Nanobody substitutions against an anti-sigma factor antagonist

The target was an anti-sigma factor antagonist, with this sequence: MTPESDDRAPEPPAANPYARTRVDGGFTVVAAAGELDLATAGFLAEHLDAATATARPDVLVDLRGVEFFDCSGLRVLCRADSRAREQGGRLRVVTDDPRLHRLLRATGLWARFTPLPAIPRAQ

The starting binder was this nanobody: QLQLVESGGGLVQAGGSMRLSCAASGSKSSTIVGWHRQAPGKQRELVAAIFSEIQSADDSVKGRFTISRDNTKNTVYLQMNSLKVEDTAVYYCARLDYFKAEWDYWGQGTQVTVSS

Predicted complex (target, then binder):
């Protein structure tokens, strides 16, 4: 049994073609890229699982590098958001894609993710 | 092949409960289904949506309405509790066209009337 009780945050997973994680000021940025569909959403999920595994996570999912984003990608985001809230934290998304904006509004998820146009400056 | 048929509407007193059913034959668990409502003189508005295990609900009904799905019956439910007169509307079941991000297929609707 390996204790997860040391005070250091877990190392982020290695970058892959669909996801890269970094720490930026006070929040963890998970940059997604490429086509996120049933076959590839798991690569993003791996990074989001790690980013939300800490206490009070503050996660930004940067979707600006995503070429295609389907229902599988949306499911992964919703799961990660729920995990962040369960740990007392939050998850936000960065995107200015009009189709993704329409999807979030149509599904009633806009208020949950309120997309940001750019990565905010750390405060 | 997709058919959306609403049922379960009717008259109910304020504070009461009602469950609407949307028989969504030809749908899959990944199909995004939403309940919408249109009150007289108002535009149609989303009430709640469901896809896979993820649910959303409008703030005006949060805590009172619950959307759920029974995939063995291809049916989506809207459980409505603590009903208010302002919940009076025609309730519609709809499917989202994922690629257009638009609700493009609608049932015929079922009337819900909440009396004081």
């Amino acid at each position: 049994m390996t204790p997860e009780s040391d005070d250091r945050a877990p190392e982020p997973p290695a970058a892959n073609p669909y996801a890269r994680t970094r720490v930026d000021g006070g929040f963890t940025v998970v940059a997604a890229a490429g086509e996120l569909d049933l076959a590839t959403a798991g690569f993003l999920a791996e990074h989001l699982d790690a980013a939300t595994a800490t206490a009070r996570p503050d996660v930004l999912v940067d979707l600006r590098g995503v070429e295609f984003f389907d229902c599988s990608g949306l499911r992964v985001l919703c799961r990660a958001d729920s995990r962040a809230r369960e740990q007392g934290g939050r998850l936000r998304v960065v995107t200015d894609d009009p189709r993704l904006h329409r999807l979030l509004r149509a599904t009633g998820l806009w208020a949950r993710f309120t997309p940001l146009p750019a990565i905010p400056r750390a405060q | 092949q997709l058919q959306l048929v609403e049922s379960g509407g009717g008259l109910v007193q304020a504070g009461g409960s009602m469950r609407l059913s949307c028989a969504a034959s030809g749908s899959k668990s990944s199909t995004i289904v939403g309940w919408h409502r249109q009150a007289p003189g108002k535009q149609r508005e989303l009430v709640a949506a469901i896809f896979s295990e993820i649910q959303s609900a409008d703030d005006s009904v949060k805590g009172r309405f619950t959307i759920s799905r029974d995939n063995t019956k291809n049916t989506v439910y809207l459980q409505m509790n603590s009903l208010k007169v302002e919940d009076t509307a025609v309730y519609y079941c709809a499917r989202l066209d994922y690629f257009k991000a638009e609700w493009d297929y609608w049932g015929q609707g079922t009337q819900v009337t909440v009396s004081s």

The site comprised two helical stretches of the target, Cys71 to Cys78 and Arg99 to Leu109, plus the loop residues Phe68 to Asp70. It was largely nonpolar, with arginines at 75, 99 and 102. The binder met it with Ile32 in CDR1, framework Leu46, Phe51, Ile54 and Ser56 in CDR2, and Tyr98 to Ala101 plus Trp103 in CDR3. Numbering is sequential along each chain, without an antibody scheme. However plausible they look, all structures and binding effects here were computed rather than measured.

1. Versus the starting design, Phe51Tyr, Ser56Tyr, Leu96Val and Tyr98Val together were predicted to bind far worse. Binder Tyr98 had lain against target Phe69, Asp70 and Cys71 and hydrogen-bonded to their backbone, while Ser56 had bonded to the backbone of target Thr107. A bulky ring at 56 may not have fitted, but no reliable structure emerged to check.

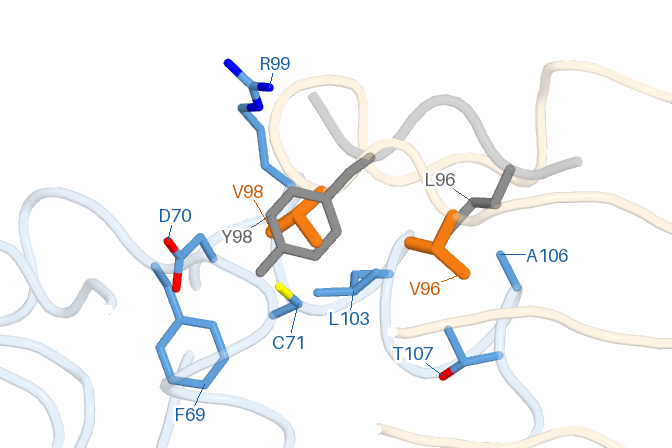
Tyr98Val and Leu96Val, with old side chains gray and new ones orange, beside target Phe69, Cys71 and Leu103 in blue. Here and below, any dashes link polar atoms that lie close in one sampled model; some don't hold up in repeat predictions, and the text doesn't count them.

2. With Ile32Leu, Tyr98His and Phe99His, interaction with the target was predicted to be disfavoured. Binder Ile32 had touched target Cys71 and Thr107, and Phe99 had rested on target Phe68. The more polar histidines perhaps suited this surface less, though the candidate's placement was uncertain.

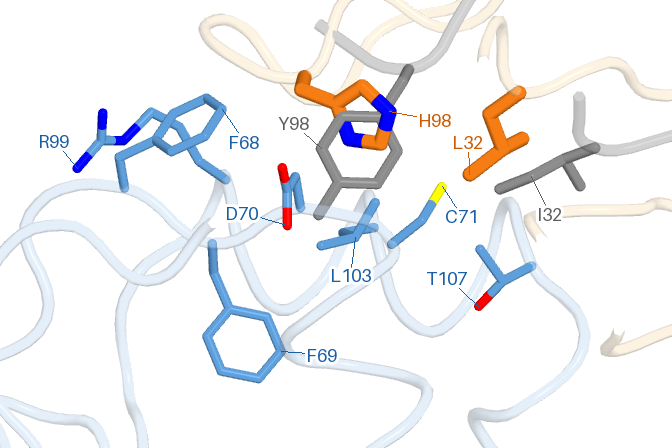
Tyr98His and Ile32Leu near target Phe69, Cys71 and Thr107.

3. Carrying Ser52Gly and Ser56Asp, the binder was greatly impaired in predicted binding. No dependable complex was obtained. Unlike serine, aspartate cannot normally donate a hydrogen bond, so it plausibly suited the backbone of target Thr107 poorly. Glycine may also have loosened CDR2.

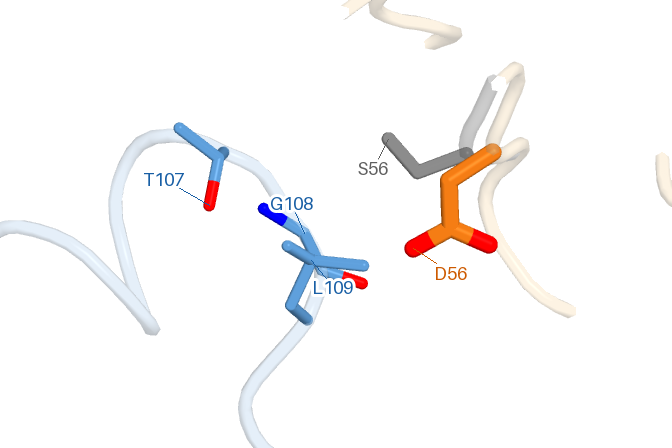
Ser56Asp, laid onto the earlier design's pose, beside target Thr107, Gly108 and Leu109.

4. Tyr98Gly with Phe99Tyr was predicted to leave binding about unchanged, and was not kept. Gly98 lost the ring's contacts but retained the backbone hydrogen bond to target Arg99, while Tyr99 still lay on target Phe68. New contacts, from binder Ala49 and Phe51 to target Thr107 and from Glu53 to target Arg75, may have compensated.

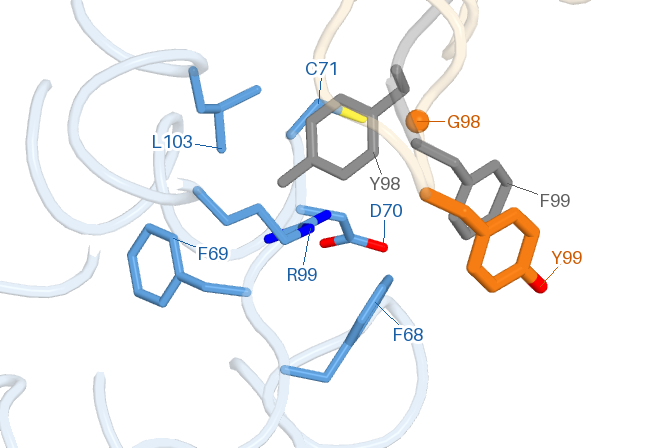
Tyr98Gly and Phe99Tyr with target Phe68, Phe69 and Arg99.

5. Against the starting design, Glu53Tyr, Leu96Thr and Tyr98Pro were computed to bind far worse. Proline removed the ring at 98, and its constrained backbone, lacking an amide hydrogen, could have disturbed the bond to target Arg99 that glycine had preserved. Without a trustworthy structure, this remained an inference.

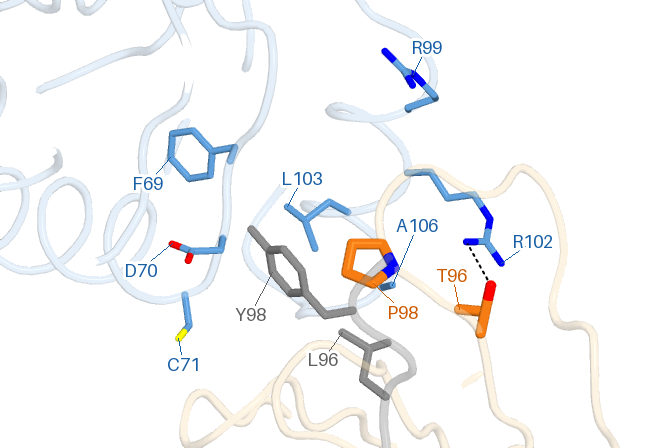
Tyr98Pro and Leu96Thr near target Cys71, Arg99 and Leu103.

6. Under Phe51Met and Trp103Phe, the modelled interaction was disfavoured. Met51 kept contact with target Leu74 and traded Leu109 for Cys71. Binder Phe103 still touched target Ala106 but, lacking the indole NH, lost the hydrogen bond to its backbone. Binder Tyr98 also lost its bonds to target Phe69 and Asp70.

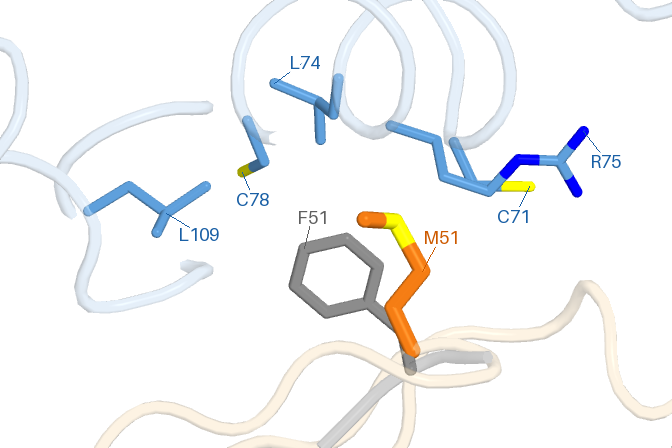
Phe51Met among target Cys71, Leu74 and Leu109.

7. With Glu53Leu, Ile54Leu and Ser56Gly, the binder was impaired in predicted binding. Leu53 reached target Arg79, but Leu54 left target Cys78, and Gly56 gave up the hold on target Thr107 and Gly108. Binder Ile32 also came away from Thr107. These losses apparently outweighed the gain.

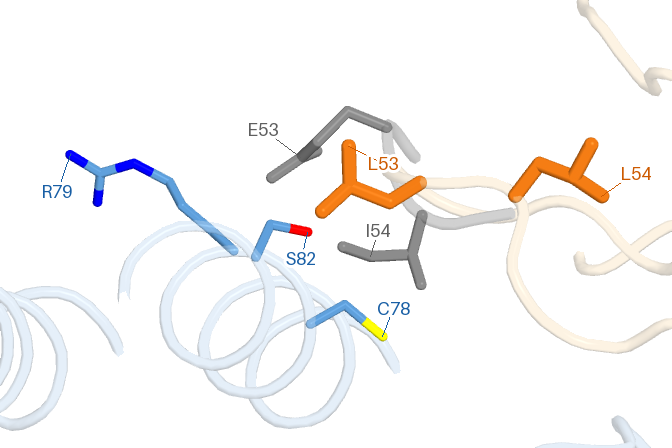
Glu53Leu and Ile54Leu near target Cys78, Arg79 and Ser82, with the old binder laid onto the new pose.

8. Ser56Gly, Leu96Ile and Phe99Arg were predicted to weaken binding. They removed the hydroxyl beside target Thr107 and the ring on target Phe68. The complex was too uncertain to apportion blame, although Ser56Gly was shared with the previous candidate.

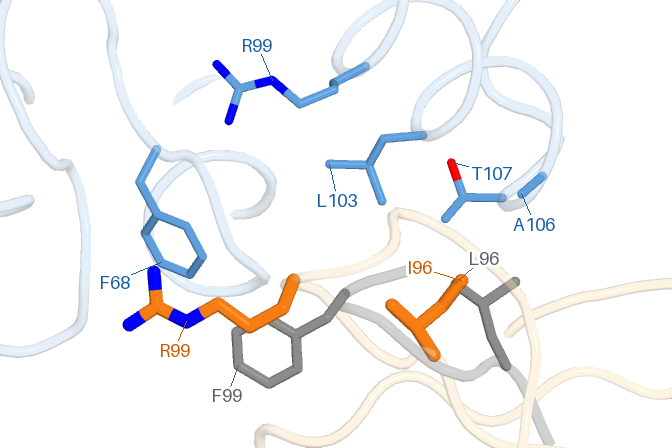
Phe99Arg and Leu96Ile with target Phe68, Arg99 and Leu103.

9. Compared with the start, still the best design so far, Ser52Lys, Glu53Gln and Tyr98Arg were expected to bind far worse. All made the binder more positive near target Arg75 or Arg99, so repulsion was a possible cause, but no convincing arrangement was found.

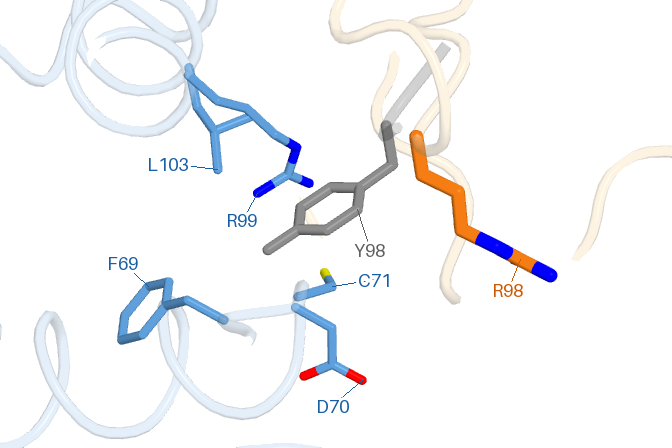
Tyr98Arg, laid onto the earlier design's pose, near target Asp70, Cys71 and Arg99.

10. With Ser56Thr and Tyr98Phe, interaction was predicted to be favoured, making this the best design so far. Thr56 kept the bond to target Thr107 and, with an extra methyl group, also reached target Leu109. Phe98 gave up the hydroxyl's hydrogen bonds but added packing against target Leu74 and Arg99. Better nonpolar contact probably helped, though neither substitution was tested alone.

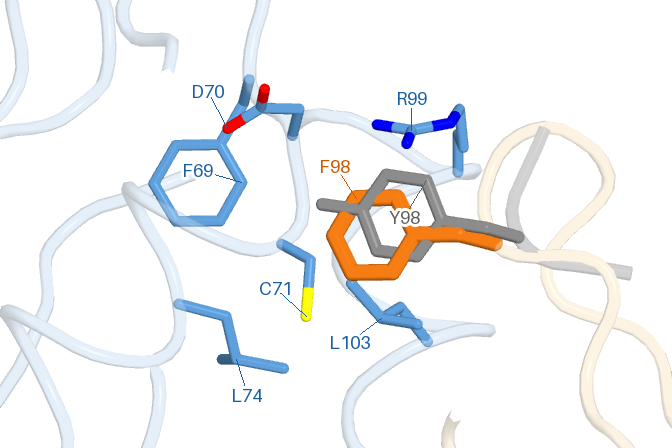
Tyr98Phe among target Phe69, Leu74, Arg99 and Leu103.

11. Carrying Ser30Asp, Phe51Leu and Ser52Asp, the binder was about unchanged in predicted binding relative to candidate 10, which stayed in place. Asp52 formed a salt bridge with target Arg75, which serine had only grazed, while the smaller Leu51 lost target Cys78. Gain and loss may have cancelled.

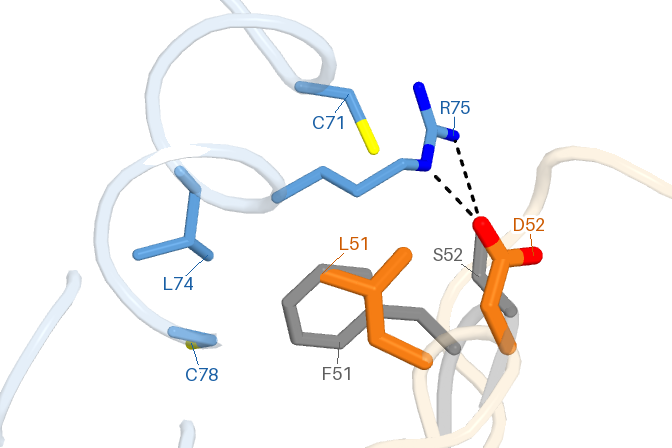
Phe51Leu and Ser52Asp beside target Leu74, Arg75 and Cys78.

12. Ile32Gln, Ala49Leu, Phe98Arg and Ala101Ser were predicted to weaken binding greatly. Polar groups replaced side chains that had covered target Thr107, Leu74 and Leu103, and Leu49 added bulk near Thr107. Either could have hurt, but the binder could not be placed reliably.

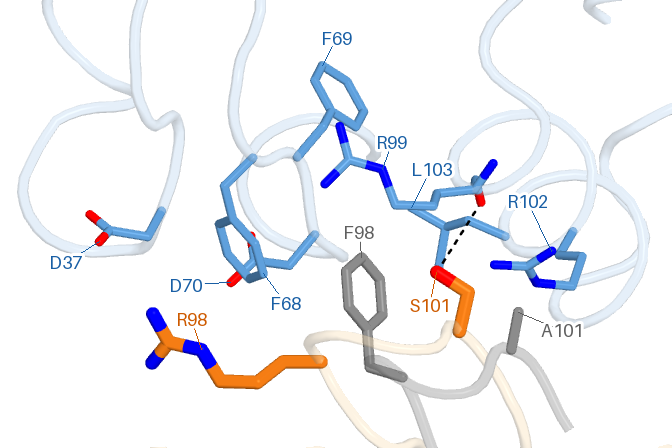
Phe98Arg and Ala101Ser with target Asp70, Arg102 and Leu103.

13. Versus candidate 10, Ser52Met, Ile54Asn, Phe98Gly and Phe99Tyr were modelled as binding far worse. The geometry was unresolved. The same CDR3 pair had been tolerated in candidate 4, so the cause may have lain in CDR2, where Ile54 had covered target Cys78, or in Phe98 being costlier to lose than tyrosine.

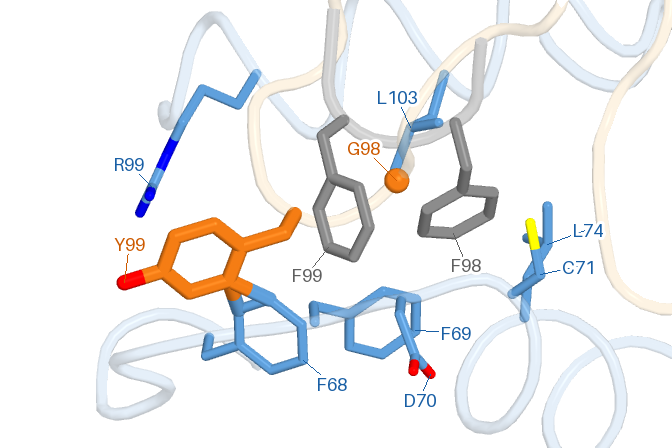
Phe98Gly and Phe99Tyr near target Phe68, Leu74 and Arg99.

14. Under Ile32Phe, Phe51Leu and Ser52Asp, the computed interaction was favoured, and all three were carried forward. Phe32 spanned target Thr107 and Leu74, Leu51 retained only target Cys71, and Asp52 paired with target Arg75. Binder Ile54 gained contact with Arg75 and Thr56 with Thr107, while Phe98 left target Phe69. Candidate 11 had shared Leu51 and Asp52, suggesting that the ring at 32 filled space freed at 51, although that candidate also carried Ser30Asp.

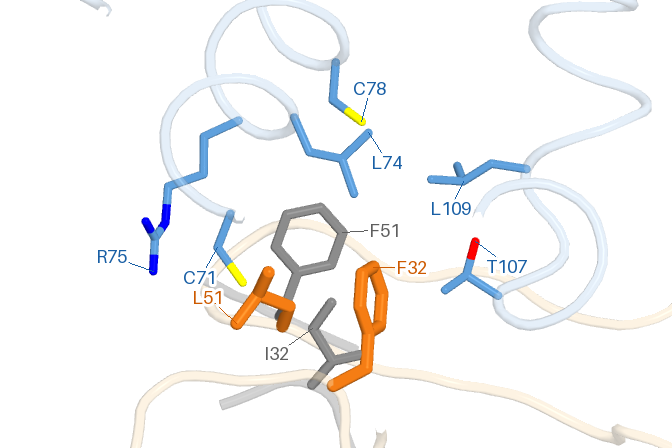
Phe51Leu and Ile32Phe among target Cys71, Leu74 and Thr107.

15. Bearing Gln55Gly, Thr56Glu and Leu96Arg, the binder was severely impaired in predicted binding relative to candidate 14. Thr56 had nestled against target Thr107 to Leu109, and Leu96 had brushed target Leu103 and Ala106. Charges probably suited neither uncharged spot, though there was no credible structure to confirm it.

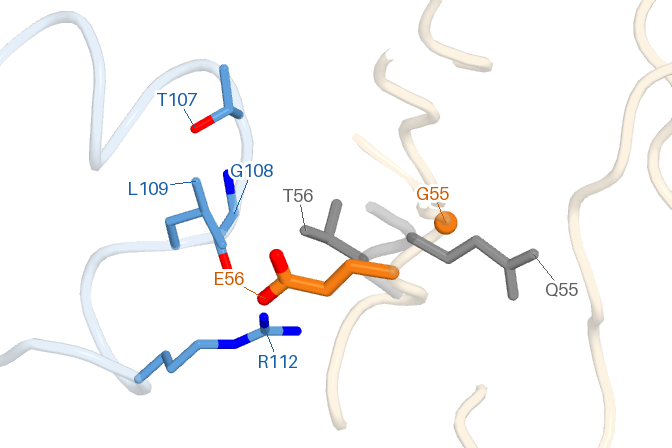
Thr56Glu and Gln55Gly, laid onto the earlier design's pose, by target Thr107, Leu109 and Arg112.

16. Lys28Ile, Ser30Asp, Phe99Arg and Lys100Ile were predicted to strengthen binding, and were kept. The contacts did not explain why. Ile28 made no lasting contact, Asp30 lost serine's hydrogen bond to target Arg75, binder Arg99 only skimmed target Phe68, and Ile100 preserved the backbone bond to target Arg102. A lower net positive charge facing this arginine-rich site was one possibility.

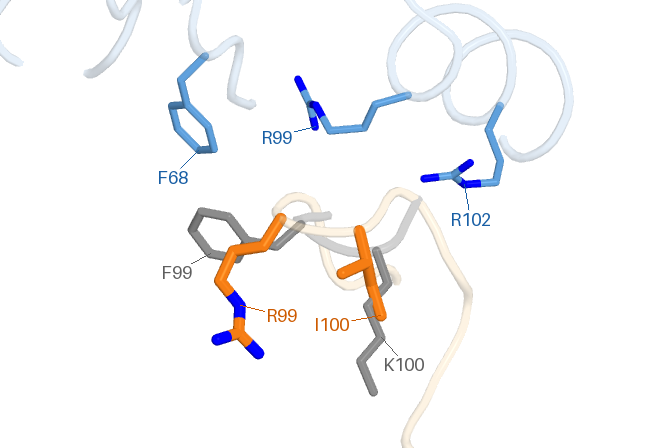
Phe99Arg and Lys100Ile with target Phe68, Arg99 and Arg102.

17. Versus the best design so far, Asp52Tyr, Ile100Tyr, Ala101Phe and Trp103Leu were predicted to bind far worse. Tyr52 lost the salt bridge to target Arg75, although binder Glu53 took it over. Phe101 shifted from target Arg102 to Arg99, and binder Leu103 could not hydrogen-bond to target Ala106. Binder Thr56 also lost target Thr107, and Phe32 lost target Leu74, suggesting that the disturbance spread across the interface.

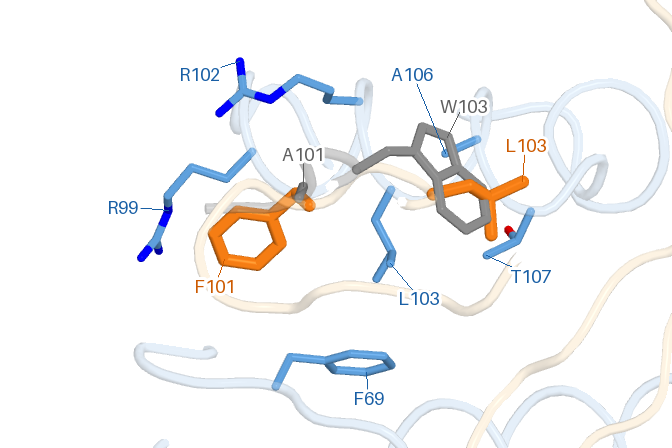
Ala101Phe and Trp103Leu near target Arg99, Arg102, Leu103 and Ala106.

Candidate 16 was the best overall, with a confidently modelled interface and far better predicted binding than the start. It carried Lys28Ile, Ser30Asp, Ile32Phe, Phe51Leu, Ser52Asp, Ser56Thr, Tyr98Phe, Phe99Arg and Lys100Ile.

Its sequence was: QLQLVESGGGLVQAGGSMRLSCAASGSISDTFVGWHRQAPGKQRELVAAILDEIQTADDSVKGRFTISRDNTKNTVYLQMNSLKVEDTAVYYCARLDFRIAEWDYWGQGTQVTVSS

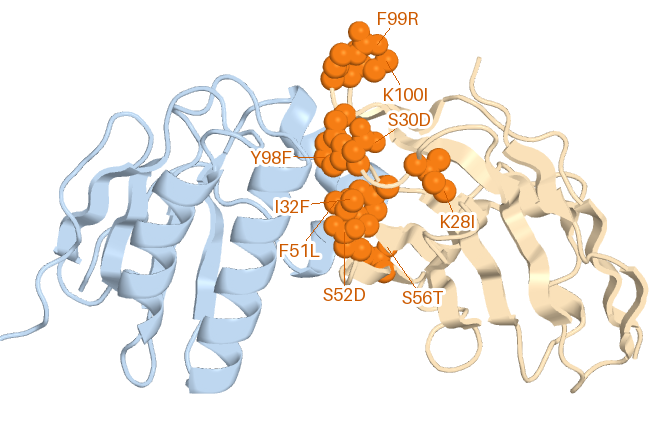
The whole final complex, with the target pale blue, the binder pale orange and side chains that differ from the start as orange spheres.

For this target, the predictions favoured a nonpolar centre: phenylalanines at binder positions 32 and 98, supported by Leu46, Leu51 and Ile54, covering target Cys71, Leu74, Cys78, Leu103 and Thr107. Around it they favoured a small hydroxyl side chain at 56 for the backbone of target Thr107, tryptophan at 103 for that of target Ala106, and, in combination with Phe32, aspartate at 52 opposite target Arg75. CDR3 held target Arg99 and Arg102 through its backbone, with a small alanine at 101 and some freedom in the side chains at binder 99 and 100.

The predictions disfavoured candidates with acidic, bulky or absent side chains at binder 56, with arginine, histidine, valine or proline at 98, or with Ile54, Leu96 or Trp103 replaced. Since substitutions always came in groups, these preferences apply most safely to the combinations tried.